Student: The target is an esterase/lipase family protein from Pseudomonadota, and the binder is a nanobody.

Target sequence: MTAIPKTRVLFVHGMGRSPLSGWPMLRQLKAAGFEVGCFGYFTSVESFSCIAERLARRIAEIAAQGEYILIGHSLGGVLIRAAVNSLPATVRLPAHVFLLGSPTRASRLAQRFGRNPVFRRLTGDCG

Starting nanobody: QVQLVESGGGLVRPGGSLRLSCAASGSSIILYILGWYRQAPGKQRELVARITPFGRTEYADSVKGRFTISRDNAKNAVYLQMNSLKPEDTAVYYCNAEDRLGGIYNYWGQGTQVTVSS

Where is the site?

Tutor: It spans the target's helical residues S49, A52, E53, V78, R81, A82 and V84 to S86, the following loop, and strand residue V97. Numbering is sequential along each chain, not by an antibody scheme. All structures and outcomes here are computed rather than measured.

Student: The first candidate makes binder substitutions I30W and F54R. What do they replace?

Tutor: I30 has no stable contact, while F54 in CDR2 lies against target S49, A52, E53, A82 and S86. The pair is expected to hurt badly, and no reliable pose emerges. Arginine may suit the alanine patch poorly, though tryptophan's bulk could also matter.

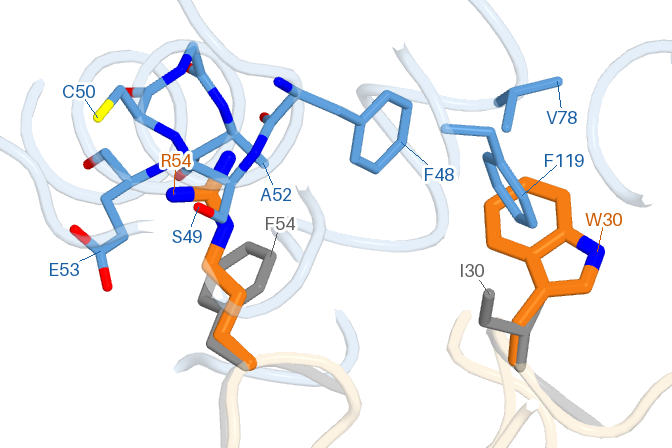
F54R and I30W overlaid on the earlier pose near target A52, E53 and V78, with old side chains gray, new ones orange and target residues blue. The close-ups each come from a single predicted structure, whose polar contacts are dashed; a bond that most other predictions lack is treated as absent in the text.

Student: What about I30V with P53K, where the proline touches target N85?

Tutor: This comes out behind in the prediction, with no dependable pose. Losing proline's rigidity may loosen CDR2.

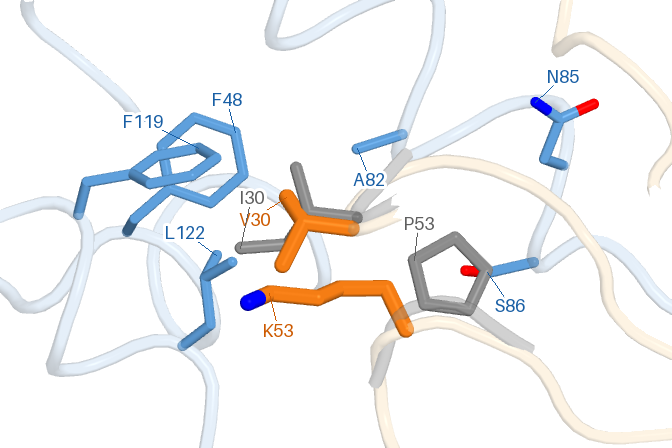
P53K and I30V overlaid on the earlier pose near target N85, S86 and F119.

Student: And F54L, on that alanine patch, with Y105F, which replaces a residue without steady contacts?

Tutor: They are expected to help greatly, and become the running best. L54 meets target A52, E53 and S86, binder L31 gains target A82, and F105 stays off the interface. Leucine plausibly fits the helices better than a ring, though neither substitution is tested alone.

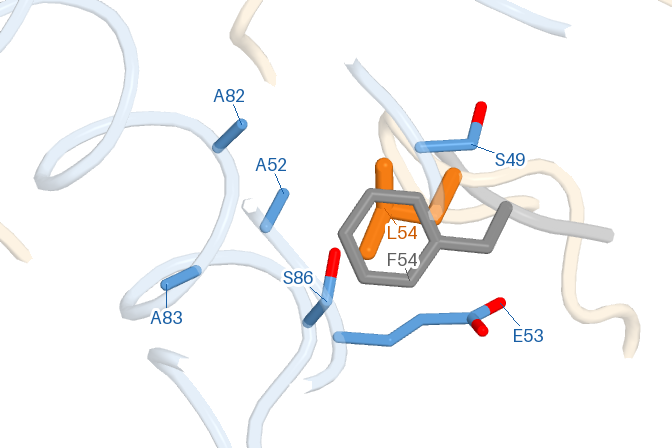
F54L beside target A52, E53 and S86.

Student: From there, how do S28D and P53D fare?

Tutor: S28 has no regular partner, and P53 now rests on target A82 and N85. The candidate falls far behind in the prediction and lacks a trustworthy pose. Aspartate may be costly to bury where proline sits.

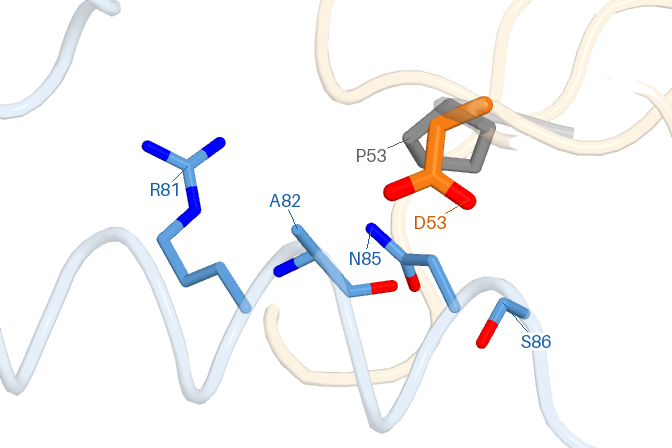
P53D near target A82 and N85.

Student: Suppose L54F restores the ring, alongside L101Y?

Tutor: L54 touches target A52, E53 and S86, while L101 in CDR3 touches target R81, V84 and V97. This is expected to hurt considerably. F54 trades target E53 for F48, S49 and A82, and Y101 trades target V84 for L99. Binder T52 loses target S86, and P53 loses target A82, suggesting that the rings displace CDR2.

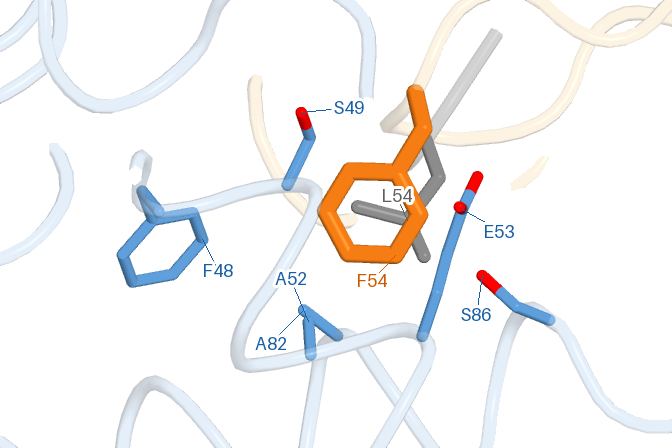
L54F among target F48, S49, A52 and S86.

Student: What happens with D99G and L101N?

Tutor: Binder D99 forms a salt bridge with target R81 and a hydrogen bond with N85, while L101 covers the target's V84 and V97. The prediction puts this far behind, with its placement uncertain. It probably sacrifices both a polar anchor and hydrophobic packing.

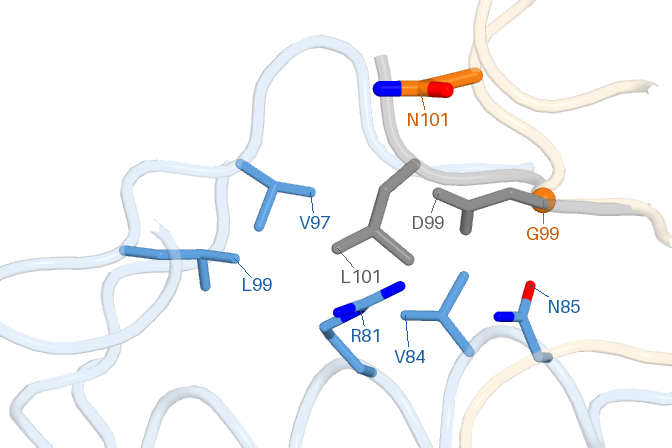
D99G and L101N overlaid on the earlier pose near target R81, V84, N85 and V97.

Student: I33 and D99 both contact target N85. How about I33F with D99E?

Tutor: That is expected to hurt severely, and gives no convincing pose. Glutamate keeps the charge, but both side chains grow and may crowd the target's asparagine.

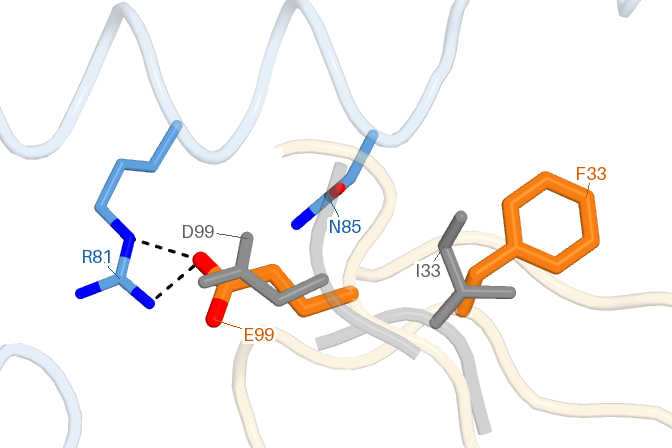
D99E and I33F beside target R81 and N85.

Student: And I33V, against target N85, with L54R, against target A52, E53 and S86?

Tutor: They come out far behind in the prediction, without a settled pose. Any attraction to target E53 seems insufficient to offset lost nonpolar packing.

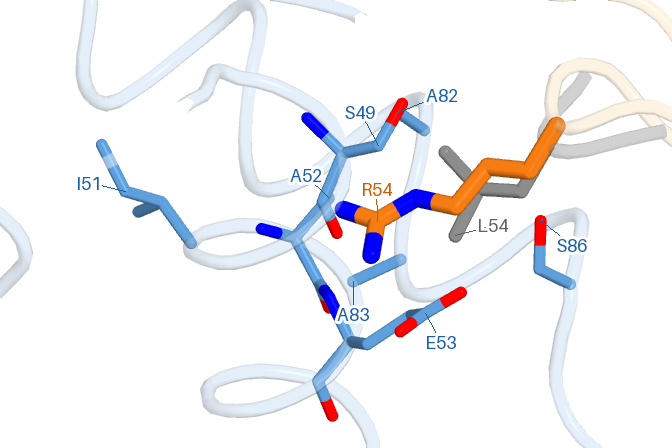
L54R overlaid on the earlier pose near target A52, E53 and S86.

Student: What of Y32H with D99F?

Tutor: Y32 only grazes target R81 and N85, the polar partners of binder D99. The pair is expected to hurt greatly, leaving the pose unresolved. A likely reason is that phenylalanine can supply neither of aspartate's bonds.

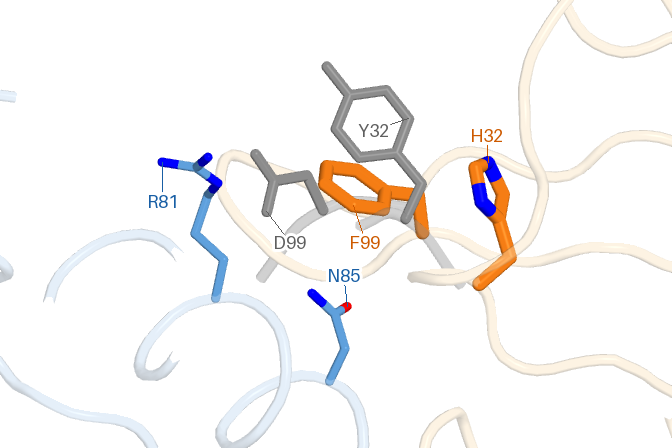
D99F and Y32H near target R81 and N85.

Student: Next is S28D with R100A. What is at stake?

Tutor: S28 makes no lasting contact. R100 leans on target L93 and hydrogen-bonds through its backbone to target N85. This lands far behind in the prediction, with no reliable pose. Alanine keeps the backbone, so arginine's side chain may matter, but S28D also appears in an earlier losing candidate.

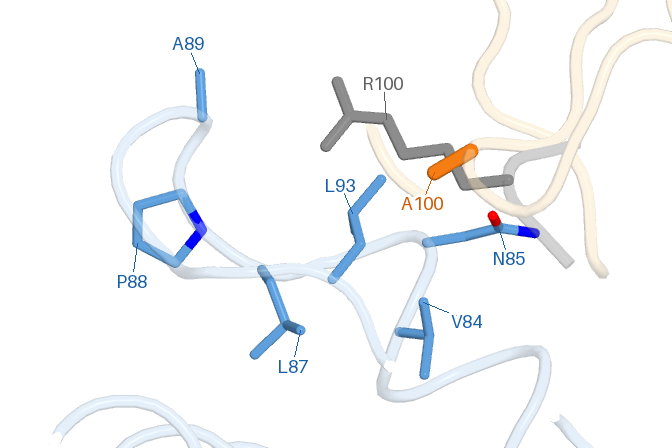
R100A near target N85, L87 and L93.

Student: How do I30Q and T52V compare?

Tutor: In the running best, I30 touches target A110 and T52 touches target S86. The candidate comes out ahead in the prediction, so both substitutions carry forward. Q30 has no steady partner, V52 keeps target S86, and binder P53 gains it. Binder R56 now hydrogen-bonds to the target backbone at S86 and L87. Replacing threonine's hydroxyl with a methyl may seat CDR2 better, although Q30 could contribute.

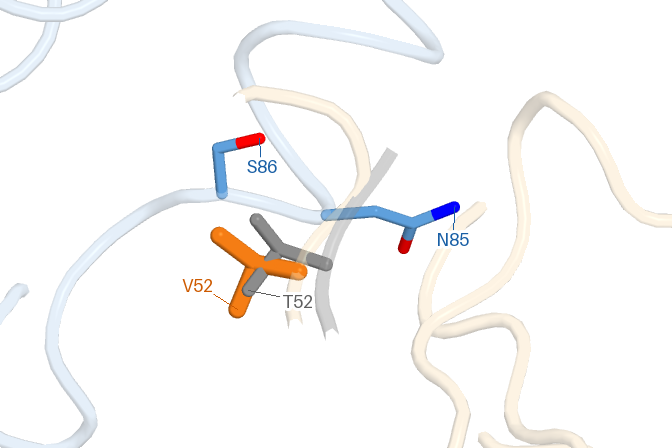
T52V beside target N85 and S86.

Student: What about L101Y with G102L?

Tutor: L101 now contacts target R81, V84, V97 and L99, while G102 holds nothing steadily. These are expected to hurt. Y101 touches only target P94 and V97, L102 takes up target V97 and L99, and binder R100 loses target L93. The added bulk seems to shift CDR3.

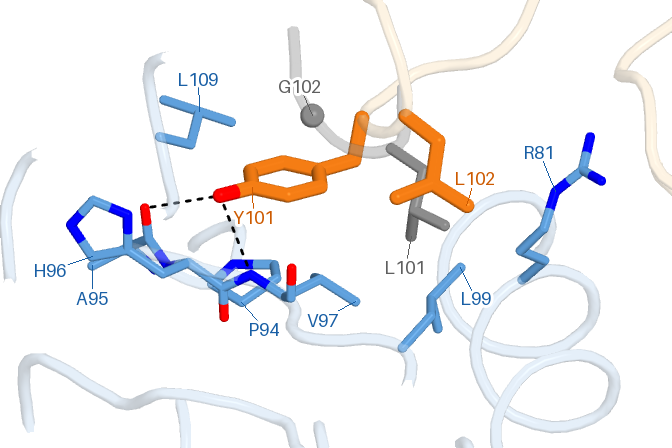
L101Y and G102L near target P94, V97 and L99.

Student: And L54I with R100Q?

Tutor: L54 sits on target A52, E53 and S86, now with a backbone hydrogen bond to S86. R100 engages target N85 and L93. The prediction places this far behind, with no credible pose. Isoleucine's earlier branching may fit poorly, or glutamine may fail to replace arginine's packing.

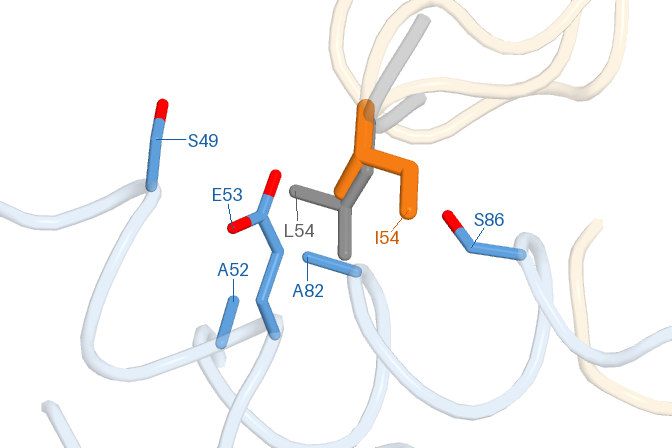
L54I overlaid on the earlier pose near target A52, E53 and S86.

Student: L54F and L101F replace the leucines on the target's A52 and V84 patches. What follows?

Tutor: They are expected to hurt substantially. F54 adds target S49 but loses its backbone bond, F101 loses target V84, and binder R56 loses target L87. Again, rings appear too bulky for close seating.

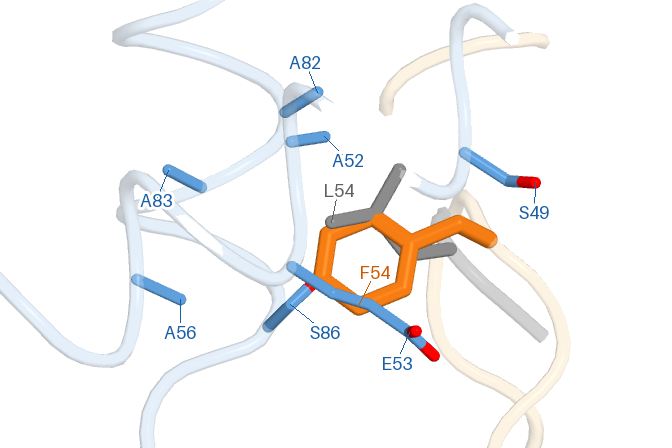
L54F near target S49, A52 and S86, with the old binder overlaid on the new pose.

Student: What if Y32W, at the fringe of target R81 and N85, accompanies L54S on the target's A52 patch?

Tutor: That comes out far behind in the prediction. W32 just brushes target N85. S54 keeps target A52, E53 and the backbone bond, but stops packing against S86. Binder L31 gains target F48, yet binder R56, R100 and L101 lose target L87, L93 and L99, respectively. Serine may be too small and polar here.

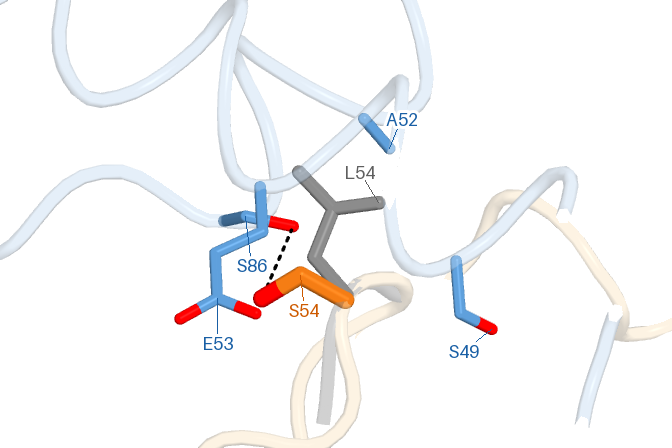
L54S near target A52, E53 and S86, with the old binder overlaid on the new pose.

Student: How about E98Q with L101V?

Tutor: E98 scarcely reaches target N85, while L101 covers target R81, V84, V97 and L99. The pair is expected to help, and becomes the running best. Q98 remains marginal, and V101 keeps all but target L99. The contacts don't explain the gain, which could reflect valine's compactness or the removed charge.

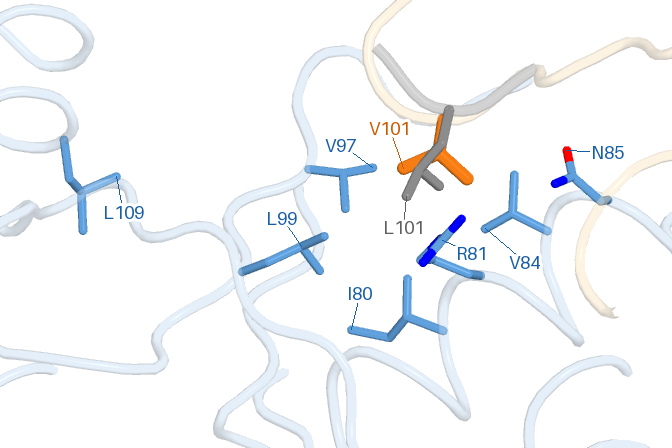
L101V among target R81, V84 and V97.

Student: And L54S with G102I?

Tutor: L54 still rests on target A52, E53 and S86, and G102 skims target V97. This is expected to hurt heavily. S54 retains only target E53 and the backbone bond to S86, while I102 reaches target R81 and L99. Binder R100 gains bonds to the target backbone at V84 and L87, but binder R56 loses target L87 and I104 loses target L93. The additions apparently cannot repay the lost packing.

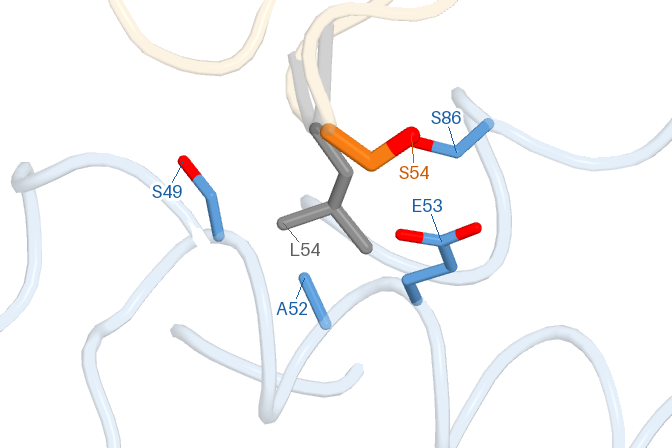
L54S near target A52, E53 and S86, with the old binder overlaid on the new pose.

Student: Which design is best overall?

Tutor: The one carrying I30Q, T52V, F54L, E98Q, L101V and Y105F. It comes out far ahead of the start in the prediction, with a confidently modelled interface.

Final sequence: QVQLVESGGGLVRPGGSLRLSCAASGSSIQLYILGWYRQAPGKQRELVARIVPLGRTEYADSVKGRFTISRDNAKNAVYLQMNSLKPEDTAVYYCNAQDRVGGIFNYWGQGTQVTVSS

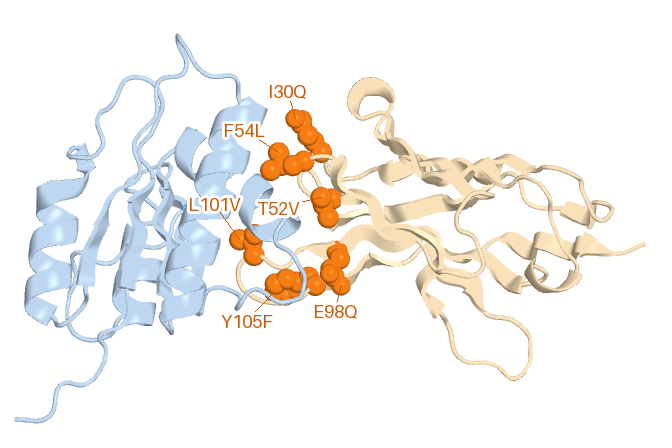
The final complex, with the target pale blue, the binder pale orange and side chains that differ from the start as orange spheres.

Student: So what does this target want from a binder?

Tutor: The predictions favor surrounding target N85 and S86. Binder L31, I33, P53, D99 and R100 converge on N85, while V52, P53, L54 and R56 engage S86. Aspartate is favored at binder 99, where it ends up keeping its hydrogen bond, though not its salt bridge.

On either side, they favor modest aliphatic side chains: leucine at binder 54 against target A52 and E53, and valine at binder 101 against target R81, V84 and V97. They disfavor arginine, serine or a ring at 54, aromatics at 101, bulk at 102, and replacing I33, P53, D99 or R100. Because the substitutions come in pairs, each single-position preference remains an inference.